# Substitutions at the interface of an antibody Fv with a sulfur carrier protein

Target, the molybdopterin synthase sulfur carrier subunit from Gammaproteobacteria: MACIKFFASLREQLKCAEMEIHIPSNADVTWLIEHLVSQHSDWQEALQRKDLLVAVNQTLCSKQAPISNTDEIALFPPVTGG

Starting antibody Fv: VH: QVQLTESGPGLVAPSQSLSITCTVSGFSMEDSYFHWVRQPPGKGLEWLVVILTERISAYNSALKSRLSISKDNSKSQVFLKMNSLQTDDTAMYYCARTEDDVYWGQGTTLTVSS VL: DIELTQSPATLSVTPGDSVSLSCRASQSIDNSLHWYQQKSHESPRLLIKYVSQLMSGIPSRFSGSGSGTDFTLSINSVETEDFGMYFCQQDFGDHITFGGGTKLEIK

Here is the predicted structure of the unmutated complex.
Amino acid sequence: MACIKFFASLREQLKCAEMEIHIPSNADVTWLIEHLVSQHSDWQEALQRKDLLVAVNQTLCSKQAPISNTDEIALFPPVTGG
Amino acid sequence: QVQLTESGPGLVAPSQSLSITCTVSGFSMEDSYFHWVRQPPGKGLEWLVVILTERISAYNSALKSRLSISKDNSKSQVFLKMNSLQTDDTAMYYCARTEDDVYWGQGTTLTVSS
Amino acid sequence: DIELTQSPATLSVTPGDSVSLSCRASQSIDNSLHWYQQKSHESPRLLIKYVSQLMSGIPSRFSGSGSGTDFTLSINSVETEDFGMYFCQQDFGDHITFGGGTKLEIK
Repeated sequence: MACIKFFASLREQLKCAEMEIHIPSNADVTWLIEHLVSQHSDWQEALQRKDLLVAVNQTLCSKQAPISNTDEIALFPPVTGG
Repeated sequence: QVQLTESGPGLVAPSQSLSITCTVSGFSMEDSYFHWVRQPPGKGLEWLVVILTERISAYNSALKSRLSISKDNSKSQVFLKMNSLQTDDTAMYYCARTEDDVYWGQGTTLTVSS
Repeated sequence: DIELTQSPATLSVTPGDSVSLSCRASQSIDNSLHWYQQKSHESPRLLIKYVSQLMSGIPSRFSGSGSGTDFTLSINSVETEDFGMYFCQQDFGDHITFGGGTKLEIK
């Protein structure tokens, strides 16, 4: 299970600081975001922003970054505001 | 009230290193992003770096090899180090905090001169 | 690297005039465009975030518009307190850039 963490104002918006998710083969961050919204439809506004930031294993990366069950994936609001 | 106060050396010689400190009061360090931004005299603003967590930062690509940011949440301080200073690094250096709003310090002047 | 080009570099106006300041991005930044005012010897002050969201305490004579690559800051009936520098800033991603600024000065 991968560890998903939510930071800054995103943590309050979702009322969730972290969770664990099973990652299928060949998934990327885009898949993760879509999966989270499918499980939590009230998270769509917060998570489906084009300017959402992502880090995989503490490195900022694109939403096309591949992910696996050993990863820690962090989601952040934009750098000037959340 | 949120306040940010920069402190630094003022005057340094070329090739030396800059170390400046931003002291933050009135707000939690853990839920905020901190930036360093500089402004050469009579010129525009140049973003240097943001720190998102103690381990996650993003740097201005042209300056990345010379910059280092860190923070100490227990002391409510953010630190900037810049190596190999040259005269064109002369500027006002600001720290800024972002969350819902943006808070700026008053800035600290660095002059790089022999 | 997203460049922001502000124009004109200088606007000379009489108080009471209405003005528009332009900011153009080198690629689409959607609505991730913010406007700052900086008066002499002061720190920058955020006026507008996300193109058109006026910050608390900013007079309603300020407004913003645009999307994608072309953005405008408008000041309806300039007051003497409005003279200074105006910068646009983008954060579409993990890197911030500022425009070169527009100086608003008294004619």

The site centres on the target's C-terminal stretch, where hydrophobic F76, P77, P78 and V79 lead into T80, G81 and G82. Around it lie three further target patches: F7 to E12, the charged loop of R49, K50 and D51, and a surface formed by L53, A55, Q58 and L60.

Binder residues are marked heavy or light and numbered sequentially along each chain. Each trial modifies the baseline, the best design so far, and is compared with it. All structures and outcomes are computed rather than measured, and real binding may differ.

## Heavy CDR2 and the surface around target L60

After heavy S57→K, the binder is predicted to show a large loss in affinity. Heavy S57 only grazes target L60, and the lysine variant cannot be placed on the target with confidence. So slight a contact does not explain the loss, and the baseline stands.

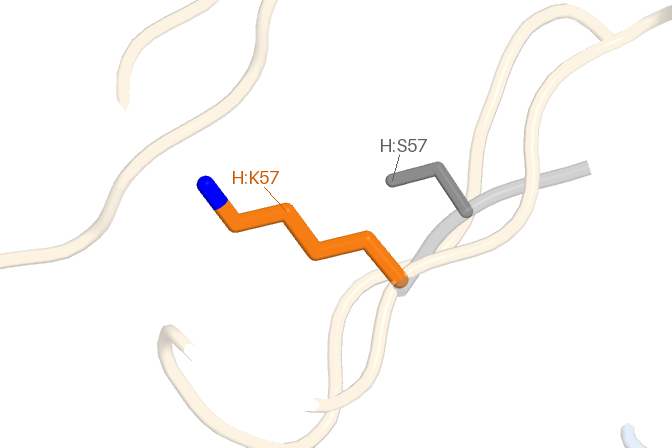
Heavy S57→K, with the old side chain gray and the new one orange; target residues, blue in close-ups, are too distant to be drawn here. In every panel, a dashed line is a polar contact in that particular model; the text counts only contacts that most of the models share.

In silico, heavy I56→W should lower affinity sharply. Heavy I56 rests against target Q58, L60 and F76. Tryptophan keeps Q58 but otherwise meets target K5, F7, E72 and A74, and the pose shifts, with heavy Y33 losing its hydrogen bond to the target P77 backbone and its contact with V79. The indole appears too large for the original fit, and new contacts elsewhere do not compensate. Isoleucine stays.

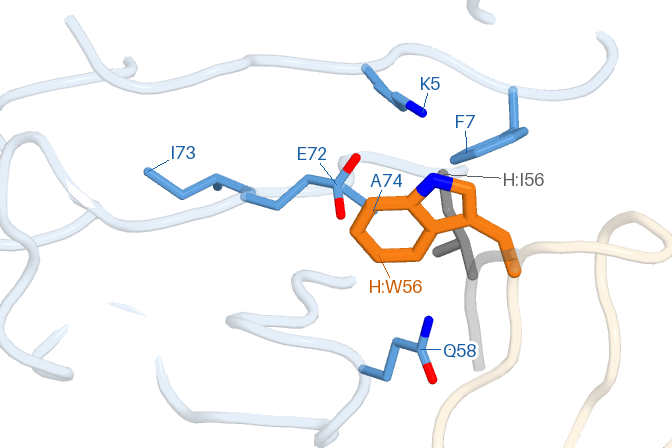
Heavy I56→W near target K5, F7, Q58, E72 and A74, with the old binder laid onto the new pose.

## Heavy CDR1 and the hydrophobic centre

Variant heavy D31→S shows essentially no change in predicted affinity and is not adopted. Heavy D31 forms a salt bridge with target R11 but also sits near the like charge of E12, whereas serine only brushes target A8. Removing an attraction and a repulsion together may leave the balance unchanged.

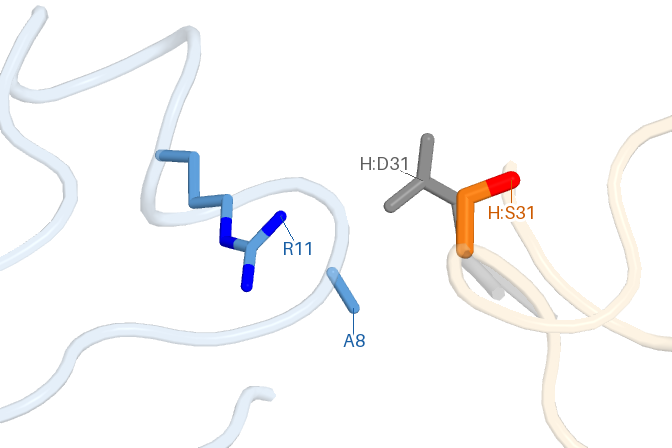
Heavy D31→S beside target A8 and R11.

For heavy D31→P/L52→H/R55→L, the predicted outcome is a large loss of affinity. In the baseline, these residues supply the salt bridge to target R11, packing against L60 and F76, and contact with Q58, respectively. The variant has no reliable pose and is dropped. A polar histidine on a hydrophobic patch or a proline constraining the loop could be responsible, but the trial does not separate them.

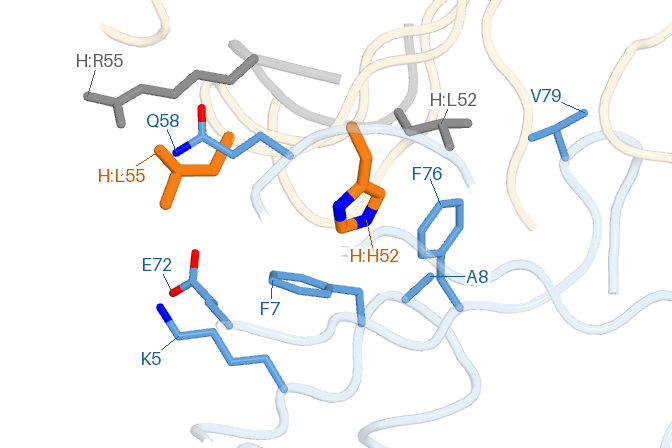
Heavy L52→H/R55→L among target residues including F7, Q58 and F76.

After heavy Y33→G/V50→A with light D30→T, affinity is expected to fall far below the baseline. Heavy Y33 lies against target A8 and the whole run from F76 to V79, heavy V50 also touches V79, and light D30 just reaches target K50. No dependable pose emerges. Shrinking two side chains around target V79 plausibly hollows out the centre of the interface, and none of the substitutions is kept.

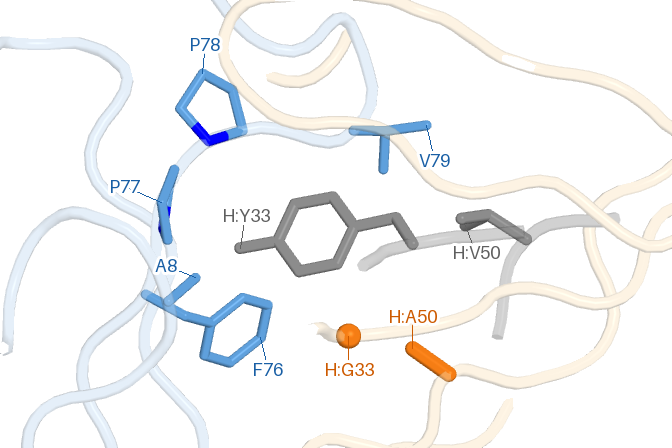
Heavy Y33→G/V50→A with target A8 and F76 to V79.

In silico, heavy D31→I/Y33→H/I56→L should lower affinity. Heavy I31 trades the salt bridge with target R11 for packing against A8 and E12. Heavy H33 still touches target F76, P77 and V79 but loses A8, P78 and the backbone hydrogen bond, while heavy L56 keeps target L60 and F76 but loses Q58. Thinner packing across the site may account for the decline, and the baseline is unchanged.

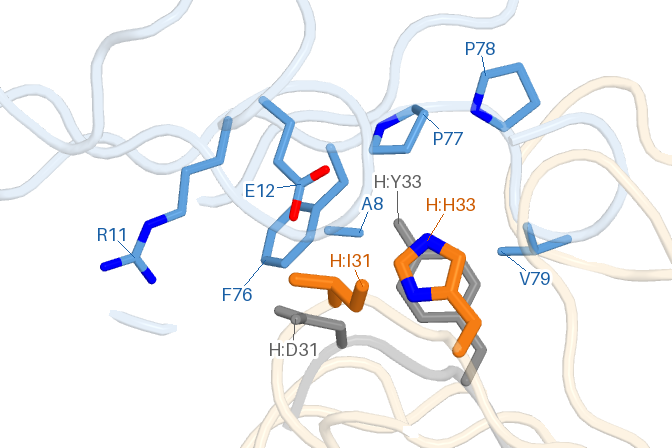
Heavy D31→I/Y33→H with target A8, R11, E12 and F76 to V79.

Variant heavy Y33→G/S57→N with light D91→N shows a large loss in computed affinity and is set aside. Heavy G33 makes no stable contact, and heavy N57 only skims target Q58 and L60. Light D91 hydrogen-bonds to both the side chain and backbone of target T80, whereas asparagine bonds to the V79 backbone, which heavy T98 releases. Both the missing ring and the rearranged bonds could contribute.

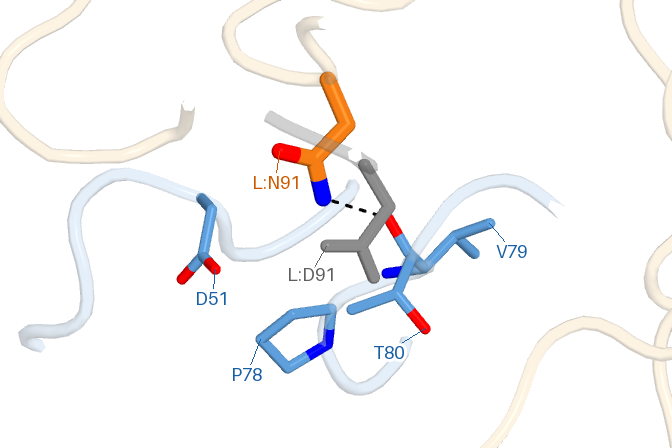
Light D91→N with target D51, P78, V79 and T80.

For heavy Y33→F with light F92→L, the predicted outcome is a gain of affinity. Without the hydroxyl, heavy F33 gives up the bond to target P77 and the contact with P78, yet still covers A8, F76, P77 and V79. Light L92 keeps target K50 and adds D51. Heavy E99 also gains hydrogen bonds to target S9 and packing against P77. The ring thus seems to matter more than its hydroxyl, although neither substitution can be credited alone. Both enter the baseline.

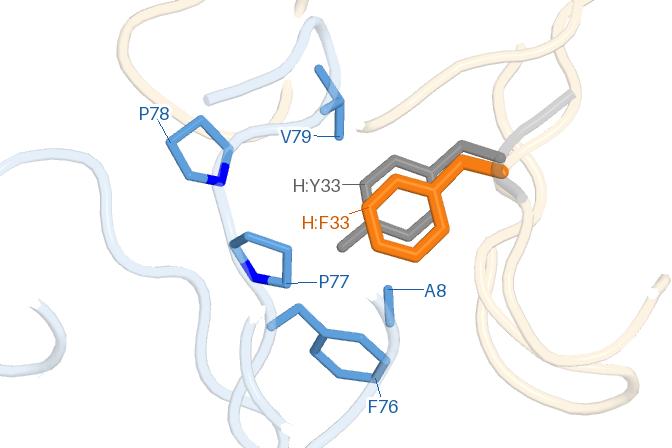
Heavy Y33→F with target A8 and F76 to V79.

## Light CDR2 between the charged loop and the tail

After heavy F33→I with light Y50→P, the binder is predicted to lose much of its affinity. Heavy I33 keeps target A8, F76 and P77 but no longer reaches V79. Light Y50, which in this baseline lies against target G81 and G82 and bonds to the G81 backbone, becomes a proline that scarcely meets D51. The pose shifts and heavy CDR2 contacts rearrange, suggesting that two supports for the target's tail have gone at once. The pair is discarded.

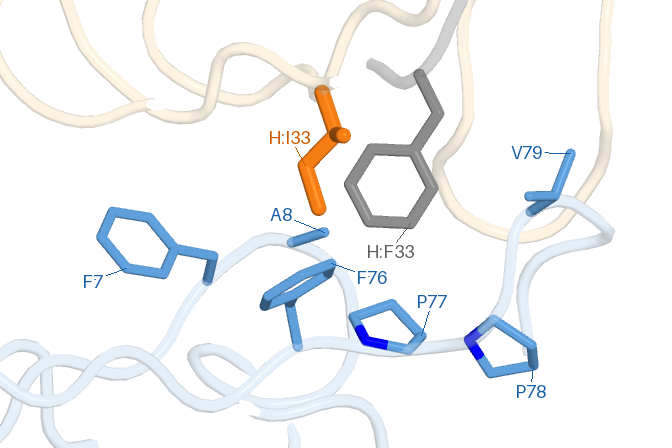
Heavy F33→I with target F7, A8 and F76 to V79.

In silico, light Y50→R should raise affinity. Arginine gives up the contacts with target G81, keeps G82 and forms a salt bridge with D51. It also approaches the like charge of target R49, but the new ion pair apparently outweighs that cost. The gain belongs to this single substitution, and light R50 is carried forward.

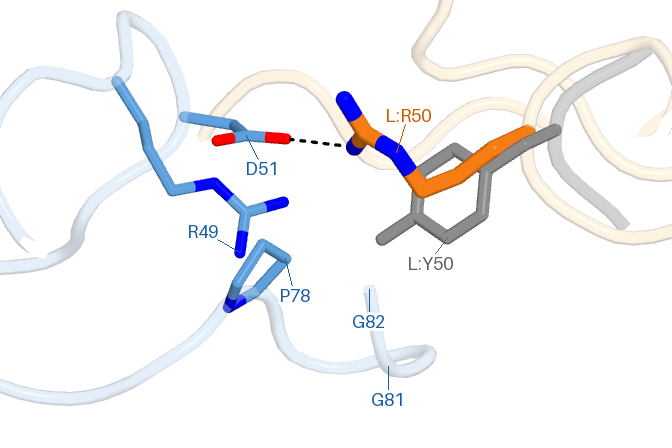
Light Y50→R with target R49, D51, P78, G81 and G82.

## The CDR3 loops and the polar rim

Variant heavy E99→P is computed to bind about as well as the baseline, which is retained. Heavy E99 touches target A8, P77, V79 and G81 and hydrogen-bonds to S9 and G81; proline keeps only A8. Heavy H35 and V50 also lose their packing against target V79. Neighbouring heavy D100, however, picks up bonds to target S9, T80 and G82, so the loop may compensate by using a different residue.

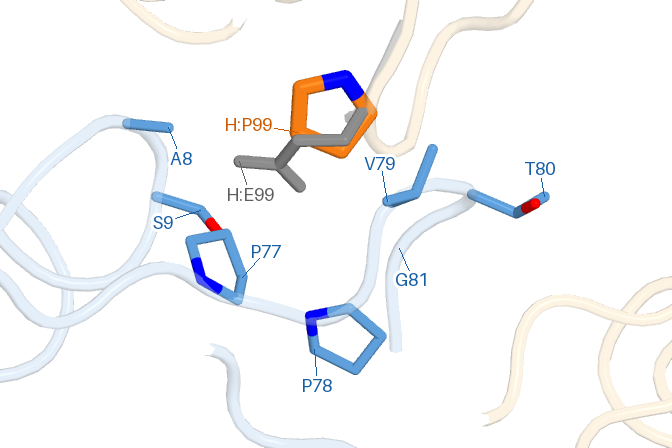
Heavy E99→P with target A8, S9 and P77 to G81.

For heavy E99→Y with light G93→T/I96→V, the prediction is a gain of affinity. Heavy Y99 leaves the tail, lies against target A8 and S9, and hydrogen-bonds to E12. Light T93, like the glycine before it, only grazes target L53 and V79, and light V96 touches V79 less than isoleucine does. Elsewhere, heavy H35 gains a bond to the target V79 backbone, light S32 bonds to target D51, and light D30 packs against target K50. A neutral donor plausibly suits the vicinity of E12, but its share of the gain is unresolved. All three substitutions join the baseline.

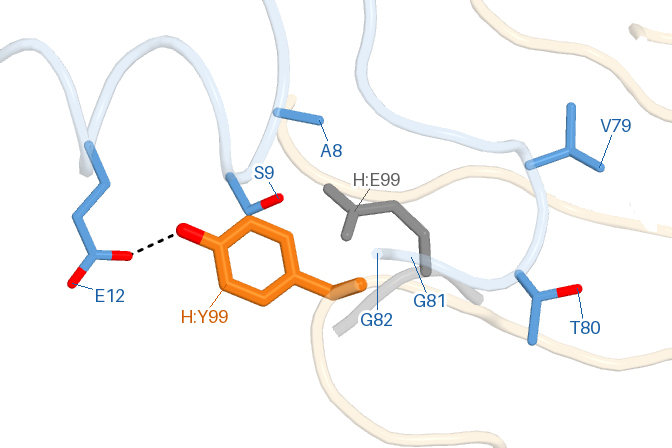
Heavy E99→Y with target A8, S9, E12 and V79 to G82.

After heavy Y99→H, the binder is expected to match the baseline in affinity. Histidine reproduces the packing against target A8 and S9 and the hydrogen bond to E12, suggesting that either polar ring can fill this role. Tyrosine remains in place.

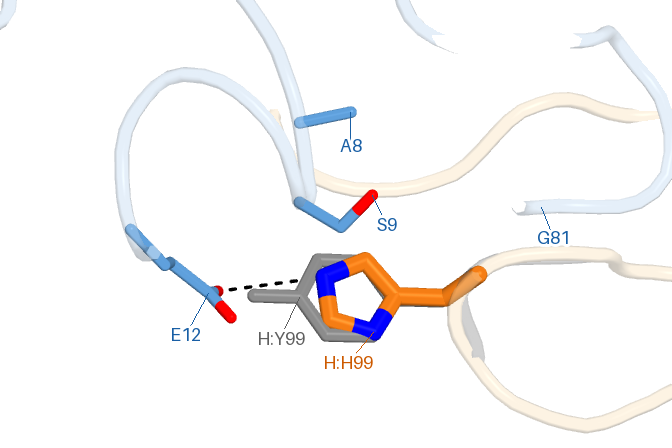
Heavy Y99→H with target A8, S9, E12 and G81.

In silico, light D30→S should not appreciably alter affinity. Light D30 packs against target K50 and forms a salt bridge with it, while serine makes only marginal contact. This ion pair seems to add little, perhaps because water competes for charges at the rim. The baseline keeps aspartate.

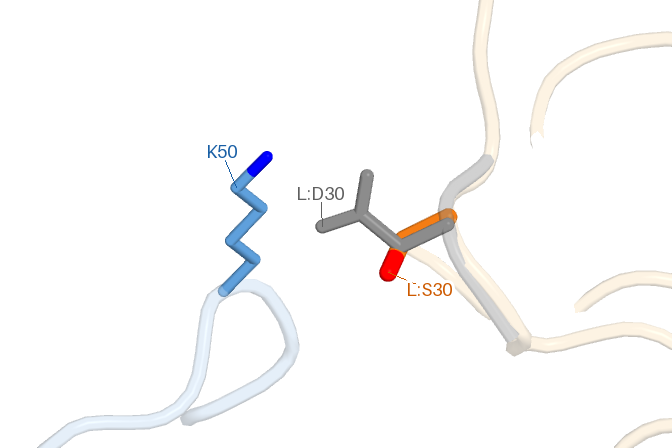
Light D30→S beside target K50.

## The polar network around target T80

Variant heavy Y99→D with light R50→Y/D91→S shows about the same modelled affinity and is not adopted. Heavy D99 exchanges the bond to target E12 for a bond to S9, packing against P77, and backbone bonds with G81 and G82. Light Y50 replaces the salt bridge with hydrogen bonds to target R49 and D51, while light S91 loses both bonds to target T80. Gains and losses may offset one another, so the individual substitutions need not be neutral.

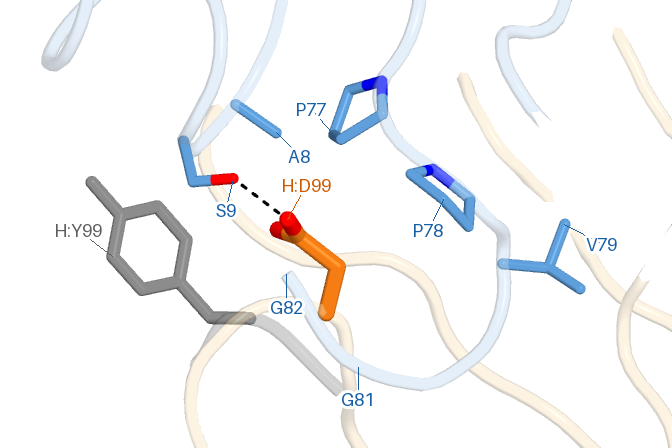
Heavy Y99→D with target residues including S9, P77, G81 and G82.

For heavy S57→L/T98→R with light R50→K, the predicted outcome is a large loss of affinity. Heavy L57 still only brushes target L60, and light K50 preserves the salt bridge with target D51. Heavy T98 bonds to the target V79 backbone, whereas arginine bonds to the T80 backbone and spreads over V79 to G81. Light H34 loses target T80, and light S32 loses target D51. Crowding by arginine is plausible, but heavy position 57 has also been sensitive to a lone substitution. The baseline stands.

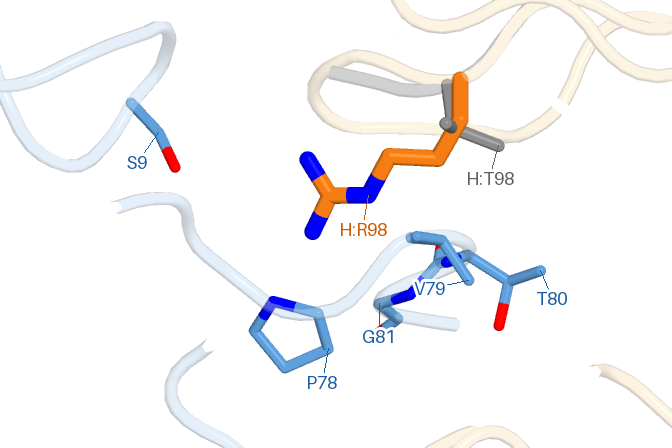
Heavy T98→R with target S9 and P78 to G81.

After heavy R55→L with light D91→N, the binder is predicted to lose affinity. Heavy L55 still touches target Q58 but cannot make the hydrogen bond that arginine forms in this baseline. Light N91 keeps the bond to the target T80 side chain but loses the one to its backbone. Light H34 and Q89 also let go of target T80, and heavy L52 of target L60, although heavy Y99 gains a backbone bond with target G82. Weaker hydrogen bonding at either site could explain the result, and neither substitution is kept.

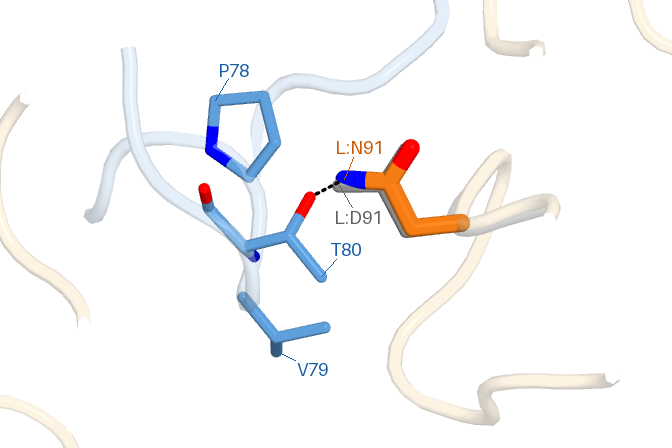
Light D91→N with target P78, V79 and T80.

## The whole interface

The best design carries heavy Y33→F/E99→Y and light Y50→R/F92→L/G93→T/I96→V. Its predicted affinity is far above that of the starting Fv, and its interface is modelled with confidence.

Final design: VH: QVQLTESGPGLVAPSQSLSITCTVSGFSMEDSFFHWVRQPPGKGLEWLVVILTERISAYNSALKSRLSISKDNSKSQVFLKMNSLQTDDTAMYYCARTYDDVYWGQGTTLTVSS VL: DIELTQSPATLSVTPGDSVSLSCRASQSIDNSLHWYQQKSHESPRLLIKRVSQLMSGIPSRFSGSGSGTDFTLSINSVETEDFGMYFCQQDLTDHVTFGGGTKLEIK

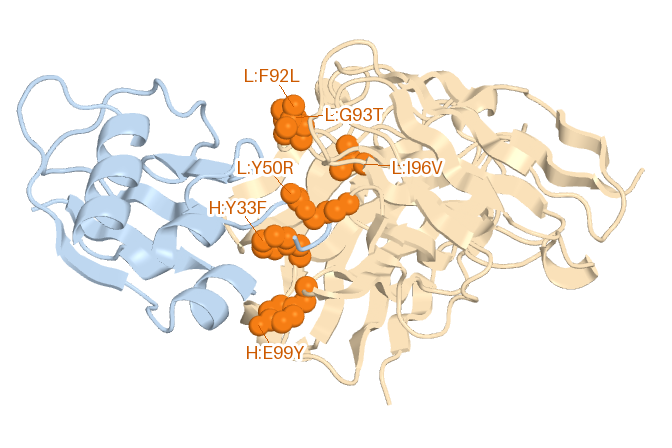
The final complex, with the target pale blue, the binder pale orange and side chains that differ from the start as orange spheres.

The predictions favor a hydrophobic centre over target F76 to V79, built from an aromatic ring at heavy 33, which needs no hydroxyl, and aliphatic side chains at heavy 50, 52 and 56. Around it they favor hydrogen-bonding partners: heavy H35 and T98 for the target V79 backbone, light Q89 and D91 for target T80, and heavy R55 for target Q58. Arginine at light 50, facing target D51, is the one gain traced to a single substitution. Heavy 99 accepts several side chains, with tyrosine or histidine reaching target E12, and the salt bridges from heavy 31 and light 30 each appear dispensable.

The predictions disfavor tryptophan at heavy 56 and lysine at heavy 57, where every variant lacking serine fares poorly. With less certainty, because the substitutions come in groups, they also disfavor removing the six-membered ring at heavy 33, or placing arginine at heavy 98, proline at light 50 or asparagine at light 91.